# Nanobody mutations at an interface with profilin

Target, profilin from Gymnophiona: MSGWDCYIDSMMGTKVLQDAAIFGLHENNPSLWAGYKSGFLCKSTPQEINMLIGQDRNAILTKGACLGGQKVSVIKDNYIDDGTIDARTKNSCGGPTFAVSISRTKSALIMVVGKEGVHGGTVNTAVSPTVEYLTKSGY

Starting nanobody, numbered sequentially along the chain: QVQLQESGGGLVQAGGSLRLSCVASGRSDALDYVVWFRQAPGKERKFVAAIARTRTAYAESVKGRFTISRDNAKNTVHLQMNSLKPEDTAVYYCHSPDARLGSSYWGKGTQVTVSS

Predicted starting complex, target first:
Amino acid sequence: MSGWDCYIDSMMGTKVLQDAAIFGLHENNPSLWAGYKSGFLCKSTPQEINMLIGQDRNAILTKGACLGGQKVSVIKDNYIDDGTIDARTKNSCGGPTFAVSISRTKSALIMVVGKEGVHGGTVNTAVSPTVEYLTKSGY
Amino acid sequence: QVQLQESGGGLVQAGGSLRLSCVASGRSDALDYVVWFRQAPGKERKFVAAIARTRTAYAESVKGRFTISRDNAKNTVHLQMNSLKPEDTAVYYCHSPDARLGSSYWGKGTQVTVSS
């Protein structure tokens, strides 16, 4: 177990999330530090992440984003203000959609997906100790 | 080297309460992020609750019944467990992940047994 896997374990252990990943940020070259193996977030590409966190906020608000091949719509974009994005998965086939929470720390991007029926606020609460600790630790 | 020690476990009737404590030695920042896990016999460890400086998270099965907190004066993290049920029976571990790479620390555990 790497030192980063324990944060995935604690977030997934709340049992309100179906997916979680932490990417290290370095200019335009994000890299996976840890992720839930069965989820889609760990499959996110540098291009997908750079688009999500890029300067053109109007593009992601109007066109949404893609993470690990999964399309998401942006619900609330506070990325410039406090590093957070609330999003929701899209399902063009009429199936369920899931809350997505994205939080930036100094060096990392923490992304999680809620289970079916889990409110975005509950998802944000589940991720908050990890975000606080990594931010305070200078990550 | 960080060492963690749990205390406060024991035998209690269903509906009762226990207060677990986790103390650390070695580094002053070892309790900056603490996760409680529990493990019933023959089962995998399960997340119970986490605390960073101010933010907390709980497993749904304990939300509303358990409270994790930090006592800054005593450098101790507590898990207050109320309305205990037989399914809360487990060894409870405190865990301190280390963001600086390569290390995480576990206590030896404290037994909690809830009788019906």
């Amino acid at each position: 177990m790497s030192g980063w896997d324990c944060y995935i374990d604690s977030m997934m252990g709340t049992k309100v999330l179906q997916d979680a990943a932490i990417f290290g940020l370095h200019e335009n070259n994000p890299s996976l530090w840890a992720g839930y193996k069965s989820g889609f977030l760990c499959k996110s590409t540098p291009q997908e992440i750079n688009m999500l966190i890029g300067q053109d906020r109007n593009a992601i608000l109007t066109k949404g984003a893609c993470l690990g091949g999964q399309k998401v719509s942006v619900i609330k974009d506070n990325y410039i203000d406090d590093g957070t994005i609330d999003a929701r998965t899209k399902n063009s086939c009429g199936g369920p959609t899931f809350a997505v929470s994205i939080s930036r720390t100094k060096s990392a991007l923490i992304m999680v997906v809620g289970k079916e029926g889990v409110h975005g606020g509950t998802v944000n609460t589940a991720v908050s100790p990890t975000v606080e600790y990594l931010t305070k630790s200078g990550y | 080297q960080v060492q963690l020690q749990e205390s406060g476990g024991g035998l209690v009737q269903a509906g009762g309460s226990l207060r677990l404590s986790c103390v650390a030695s070695g580094r002053s920042d070892a309790l900056d992020y603490v996760v409680w896990f529990r493990q019933a016999p023959g089962k995998e460890r399960k997340f119970v609750a986490a605390i960073a400086r101010t933010r907390t998270a709980y497993a749904e099965s304990v939300k509303g019944r358990f409270t994790i907190s930090r006592d800054n004066a005593k450098n101790t993290v507590h898990l207050q467990m109320n309305s205990l049920k037989p399914e809360d029976t487990a060894v409870y571990y405190c865990h301190s992940p280390d963001a600086r790479l390569g290390s995480s620390y576990w206590g030896k555990g404290t037994q909690v047994t809830v009788s019906s």

All structures here are predicted, and every statement about binding is computed from their interfaces rather than measured.

Step 1. The binder receives Tyr33→Phe/Gly102→Arg/Ser104→His. In CDR1, Tyr33 packs against target Tyr7 and Tyr133 and hydrogen-bonds to Ser10 and Thr130. In CDR3, Gly102 grazes target Gly3, and Ser104 has no lasting contact. With these mutations, predicted binding gets much better, and the variant becomes the working design. Phe33 gives up the hydrogen bonds but adds target Pro129 to its packing, Arg102 lies against Trp4, and His104 meets Met1, Ser2, Gly3 and Cys6. Broader coverage of the target's N-terminus may help, although no mutation is isolated.

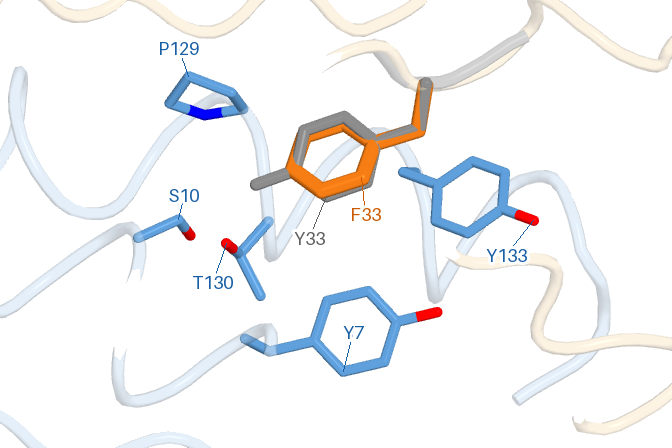
Tyr33→Phe near target Tyr7, Ser10, Pro129, Thr130 and Tyr133, with the old side chain gray, the new one orange and target residues blue. In every panel, a dashed line is a polar contact in that particular model; some don't hold up in repeat predictions, and the text doesn't count them.

Step 2. Phe33→Tyr/Pro97→Gln/Ala99→Tyr alters CDR1 and CDR3. Phe33 touches target Tyr7, Pro129 and Tyr133, Pro97 rests on Cys6 and Tyr7, and Ala99 makes backbone hydrogen bonds to Tyr133 and Tyr139. Introducing the set is predicted to lower binding sharply, so it is discarded. Tyr33 recovers its hydrogen bonds, and Gln97 bonds to the backbone of target Gly3 but leaves Cys6. Tyr99 packs on target Trp4 and Tyr139 without the backbone bonds, suggesting that its ring is too large to seat the loop closely.

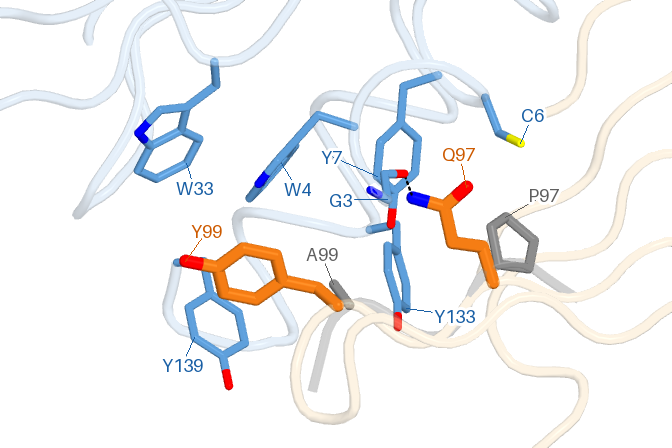
Ala99→Tyr and Pro97→Gln near target Gly3, Trp4, Cys6, Tyr7, Tyr133 and Tyr139.

Step 3. Asp32→Glu lengthens a CDR1 side chain that lies against target Tyr133. Under this mutation, computed affinity moves steeply downward, and Asp32 stays. Glu32 still touches Tyr133, while binder Glu60 loses target Val16. These small differences do not explain the size of the drop.

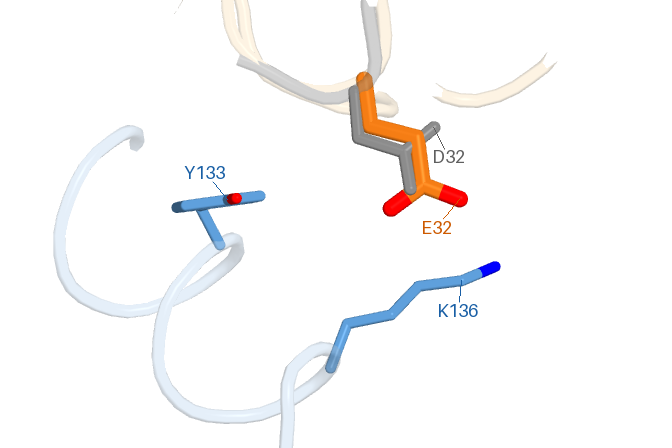
Asp32→Glu near target Tyr133 and Lys136.

Step 4. Ala52→Asn replaces a CDR2 methyl group nestled among target Pro129, Glu132 and Tyr133. The predicted effect on affinity is strongly detrimental, and Ala52 is retained. The variant cannot be placed reliably on the target, probably because a larger, polar amide does not fit so close to this helix.

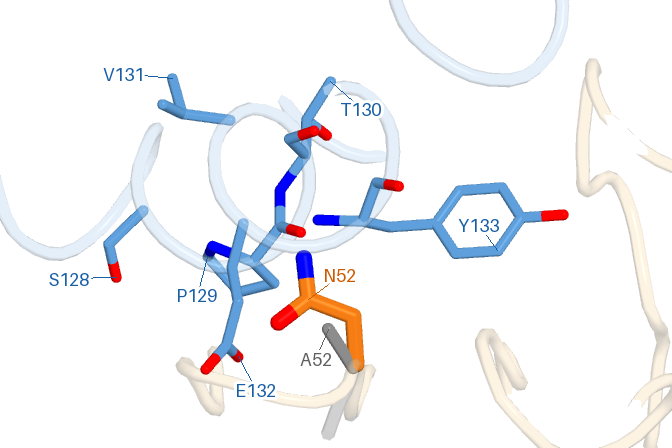
Asp-sized Asn in the mutation Ala52→Asn, overlaid on the earlier design's pose near target Pro129, Glu132 and Tyr133.

Step 5. Asp98→Ala removes a charge from a CDR3 residue that only brushes target Tyr7 and Tyr133. Modelled binding gets much worse, and the working design is unchanged. Ala98 makes the same faint contacts, so these offer no explanation. The aspartate may instead help to shape the loop.

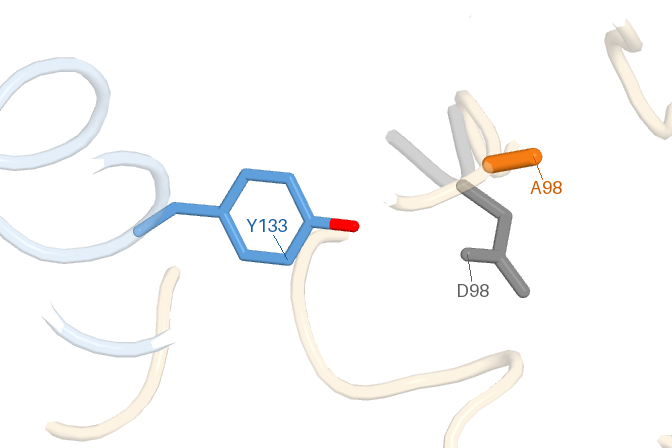
Asp98→Ala near target Tyr133.

Step 6. Arg53→Glu reverses a charge in CDR2. Arg53 bonds through its backbone to target Glu132 and, in the starting model, lies near the similarly charged Lys136. Introducing glutamate is predicted to raise binding, and it joins the working design. Glu53 keeps the backbone bond and forms a salt bridge with target Lys136, which apparently outweighs its proximity to the negative Glu132. Binder Arg102 also gains a hydrogen bond to target Tyr139.

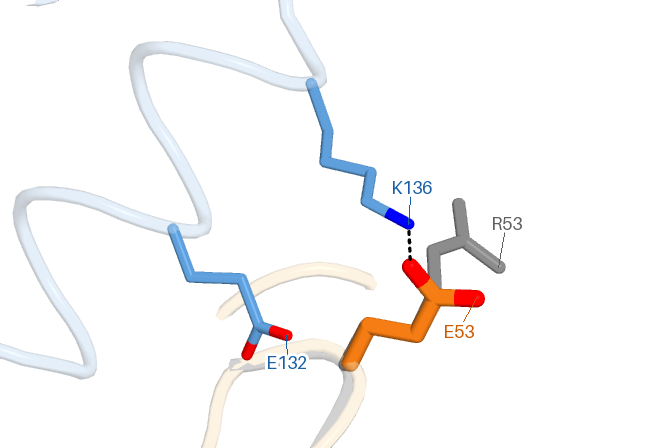
Arg53→Glu near target Glu132 and Lys136.

Step 7. Arg55→Lys changes a CDR2 residue that packs along target Ser128, Pro129 and Glu132, with a backbone hydrogen bond to the last. Under this mutation, predicted affinity hardly moves, and Arg55 stays. Lys55 reproduces all these contacts, so the guanidinium group seems dispensable.

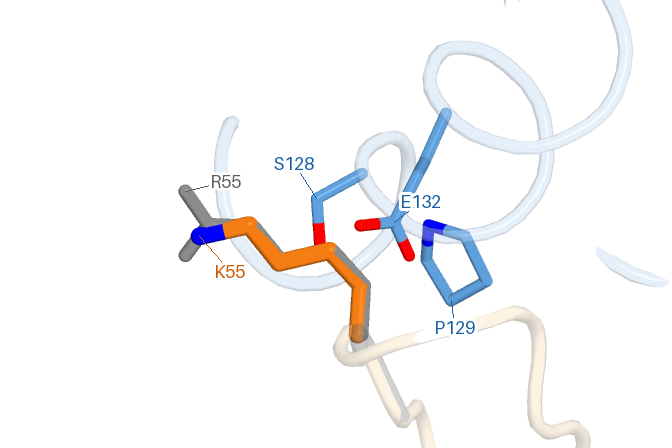
Arg55→Lys near target Ser128, Pro129 and Glu132.

Step 8. In Ala50→Trp/Arg55→Lys/Arg100→Phe, Ala50 of CDR2 only just reaches target Pro129, Arg55 lies along Ser128, Pro129 and Glu132, and Arg100 of CDR3 touches Ser137. The expected effect on affinity is severely detrimental, and the set is dropped. No dependable arrangement of the complex emerges. Since Lys55 is neutral alone, suspicion falls on the aromatics. Trp50 may be too bulky beside the helix, but Phe100 cannot be excluded.

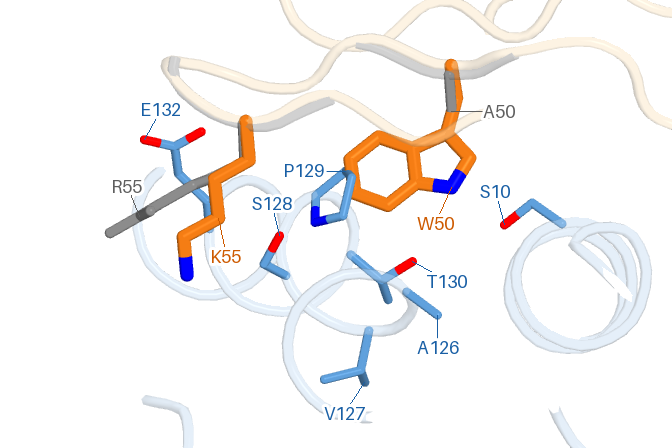
Arg55→Lys and Ala50→Trp, overlaid on the earlier design's pose near target Ser10, Ser128, Pro129 and Glu132.

Step 9. In Arg55→Lys/Ala99→Val/Leu101→Thr, Arg55 has the same three neighbors, Ala99 sits among target Trp4, Tyr133 and Tyr139, and Leu101 of CDR3 has no persistent contact. For this combination, predicted binding gets better, and all three mutations are carried forward. Lys55 preserves its position's contacts, and Thr101 stays off the target. Val99 adds target Leu134, although of three backbone hydrogen bonds it keeps only that to Tyr133. Better filling of this hydrophobic pocket is the likeliest cause, but Thr101 could contribute indirectly.

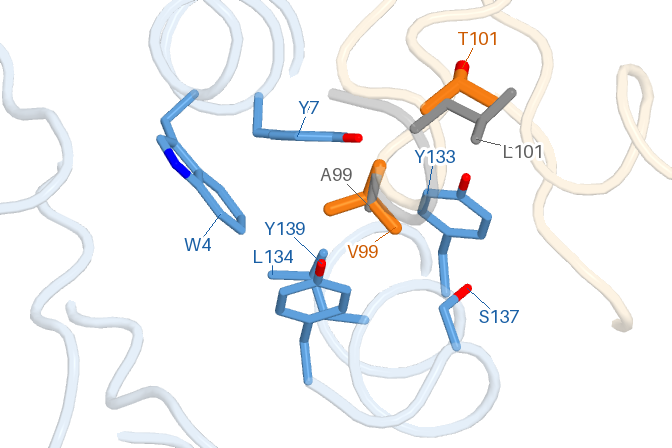
Ala99→Val and Leu101→Thr, shown with target Trp4, Tyr133, Leu134 and Tyr139.

Step 10. Lys55→Val/Pro97→Trp/Val99→Ile alters the lysine beside target Pro129 and Glu132, the proline on Cys6 and Tyr7, and the valine in the pocket. Introducing them is predicted to lower binding greatly, and none is kept. Val55 retains the lysine's contacts and Trp97 adds target Gly3, but Ile99 loses Leu134, and binder Ala57 and Glu60 lose target Ala126 and Val16. Extra bulk in CDR3 may shift the whole binder.

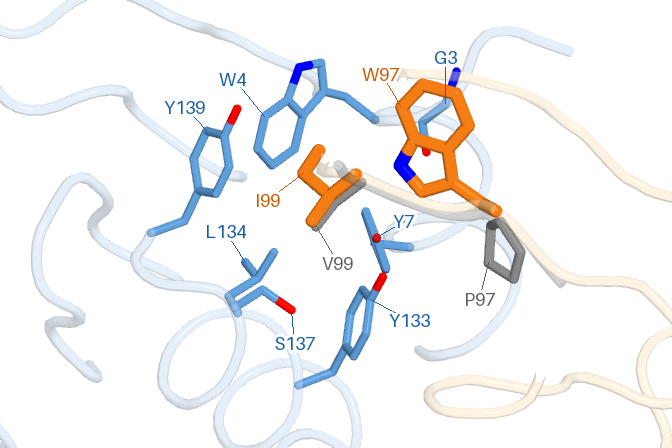
Val99→Ile and Pro97→Trp near target Gly3, Trp4, Tyr7, Tyr133, Leu134 and Tyr139.

Step 11. In Ala57→Asn/Tyr58→Phe/His95→Arg, Ala57 of CDR2 rests on target Ala126 and Pro129, its neighbor Tyr58 skims Thr14, and His95 of CDR3 skims Cys6. Under these mutations, computed affinity falls far, and the working design stands. Asn57 adds target Thr14 and a hydrogen bond to the Ala126 backbone, Phe58 remains peripheral, and Arg95 packs on Met1 and Cys6. However, binder Glu53, Glu60 and Pro97 each lose a contact, so the new interactions may come at the expense of the established fit.

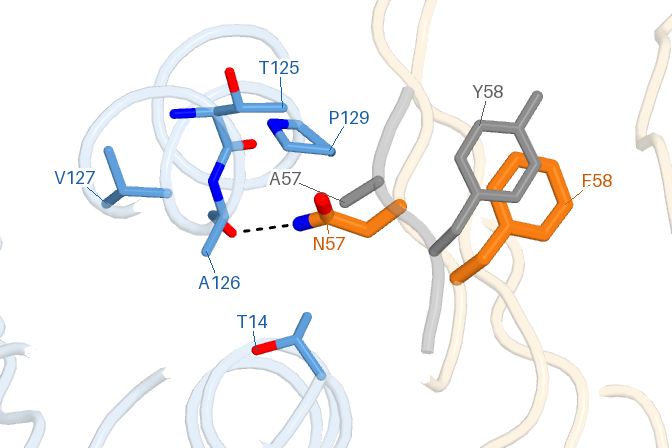
Ala57→Asn and Tyr58→Phe near target Thr14, Ala126 and Pro129.

Step 12. Phe33→Ala/Lys55→Met/Arg102→Ile removes the ring against target Tyr7, Pro129 and Tyr133, the lysine beside Glu132, and the arginine bonded to Tyr139. The predicted effect on affinity is heavily detrimental, and the variant is set aside. Its placement on the target is uncertain. Losing the ring that spans both helices is a plausible cause, though it is not tested alone.

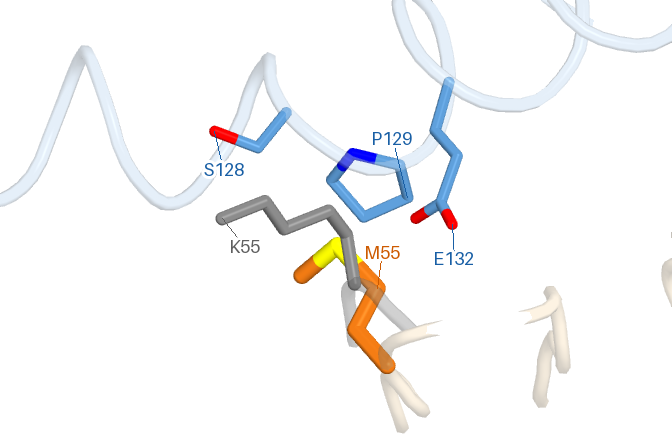
Lys55→Met near target Ser128, Pro129 and Glu132.

Step 13. Glu53→Gln/Ala57→Tyr/Val99→Ile changes the salt-bridge partner of target Lys136, the alanine on Ala126 and Pro129, and the valine that reaches Leu134. Here, modelled binding gets far worse, and the mutations are rejected. No trustworthy pose is obtained. Glutamine cannot form the salt bridge and the other two may crowd their sites, but the effects cannot be separated.

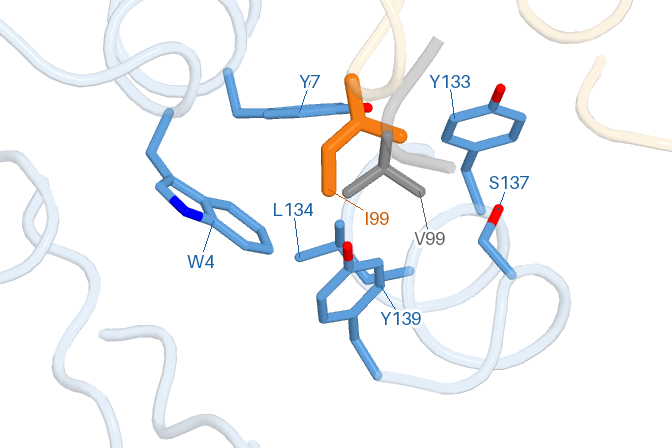
Val99→Ile near target Trp4, Tyr133, Leu134 and Tyr139.

Step 14. Val99→Trp/Arg102→Leu/His104→Lys is confined to CDR3, where Val99 occupies the pocket, Arg102 bonds to target Tyr139, and His104 touches Cys6. Introducing the three is expected to lower binding substantially, and none is adopted. Trp99 reaches target Ser137 but loses Leu134 and the backbone bond to Tyr133, while Leu102 and Lys104 merely graze the N-terminus. As with Tyr99, a large ring appears to seat poorly, and the two weakened contacts may add to the loss.

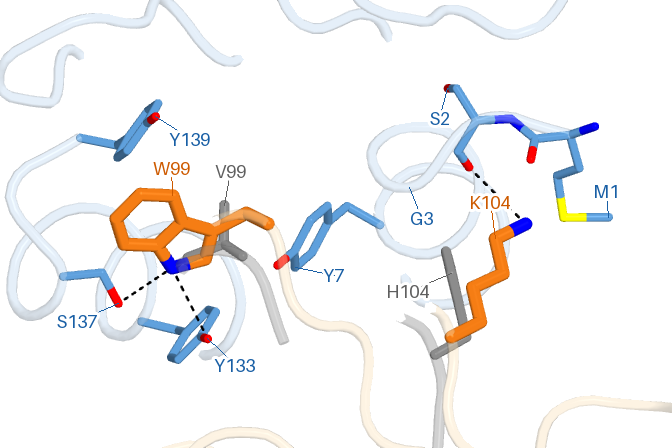
Val99→Trp and His104→Lys near target Met1, Tyr133, Ser137 and Tyr139.

Step 15. Phe33→Tyr/Pro97→Glu/Arg102→Asn alters the ring on target Tyr7, Pro129 and Tyr133, the proline on Cys6 and Tyr7, and the arginine bonded to Tyr139. Under this set, predicted affinity stays about level, and the working design remains. Tyr33 and Glu97 preserve the packing, with the backbone bond of residue 97 moving from target Tyr7 to Tyr133. Asn102 bonds to the backbone of target Gly3. These positions seem to tolerate some change, although opposing effects could cancel.

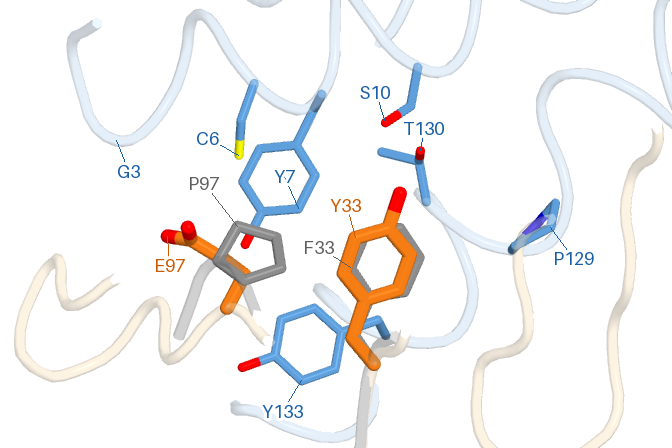
Phe33→Tyr and Pro97→Glu near target Cys6, Tyr7, Pro129 and Tyr133.

Step 16. In Lys55→Ser/Ala57→Val/Asp98→Asn, Lys55 lies along target Ser128, Pro129 and Glu132, Ala57 rests on Ala126 and Pro129, and Asp98 brushes Tyr7 and Tyr133. The computed effect on affinity is detrimental, and the set is not retained. Ser55 trades packing on target Glu132 for a hydrogen bond, Val57 exchanges Ala126 for Thr14, and Asn98 remains marginal. Binder Glu53 loses its backbone bond to Glu132, hinting at a displaced CDR2, though removing the Asp98 charge may also matter.

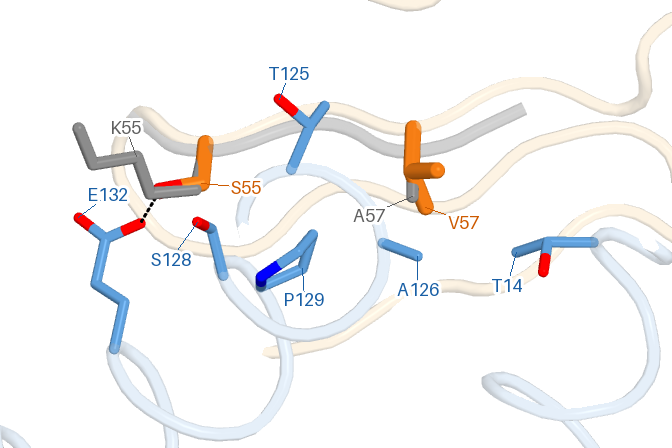
Lys55→Ser and Ala57→Val near target Thr14, Ala126, Ser128, Pro129 and Glu132.

Step 17. Lys55→Arg restores the original residue beside target Ser128, Pro129 and Glu132. Predicted binding stays roughly where it was, and Lys55 is kept. Arg55 makes the same contacts, supporting the view from step 7 that the two are interchangeable here.

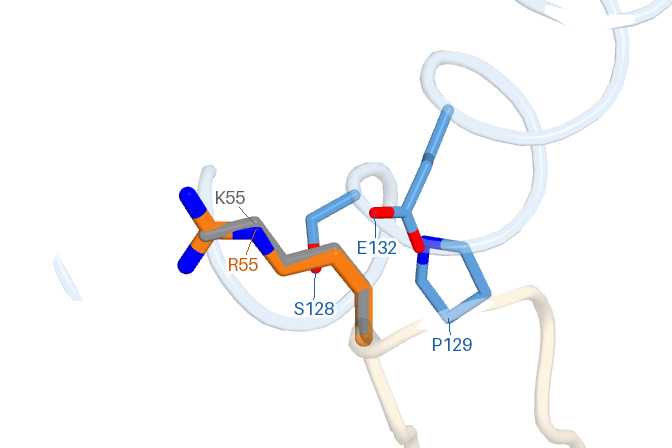
Lys55→Arg near target Ser128, Pro129 and Glu132.

The best design is that of step 9, carrying Tyr33→Phe/Arg53→Glu/Arg55→Lys/Ala99→Val/Leu101→Thr/Gly102→Arg/Ser104→His. Its interface is modelled with confidence, and it is predicted to bind far better than the starting nanobody.

Final sequence: QVQLQESGGGLVQAGGSLRLSCVASGRSDALDFVVWFRQAPGKERKFVAAIAETKTAYAESVKGRFTISRDNAKNTVHLQMNSLKPEDTAVYYCHSPDVRTRSHYWGKGTQVTVSS

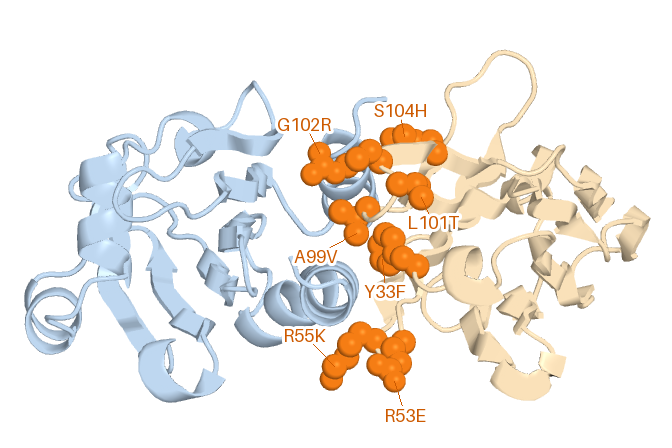
The final complex, with the target pale blue, the binder pale orange and side chains that differ from the start as orange spheres.

The predictions favor a binder that spans profilin's N- and C-terminal helices. An aromatic ring at binder position 33 covers target Tyr7, Pro129 and Tyr133, and a compact hydrophobic valine at 99 fills the pocket of Trp4, Tyr133, Leu134 and Tyr139. CDR2 grips target Glu132 with hydrogen bonds from residues 53 to 55, and suits alanine at 52, glutamate at 53 facing Lys136, and lysine or arginine at 55. Binder Pro97, Arg102 and His104 cover target Cys6, Tyr7 and Tyr139, with some apparent latitude at 97 and 102, while framework Phe47 and Glu60 hold the stretch from target Ser10 to Val16.

The models disfavor enlarging binder Ala52, lengthening Asp32 or removing the Asp98 side-chain carboxylate, each costly alone. Evidence from combined mutations also argues, less firmly, against larger residues at 50 and 57, anything bigger than valine at 99, and loss of the ring at 33. Added contacts are a poor guide when they disturb those already in place.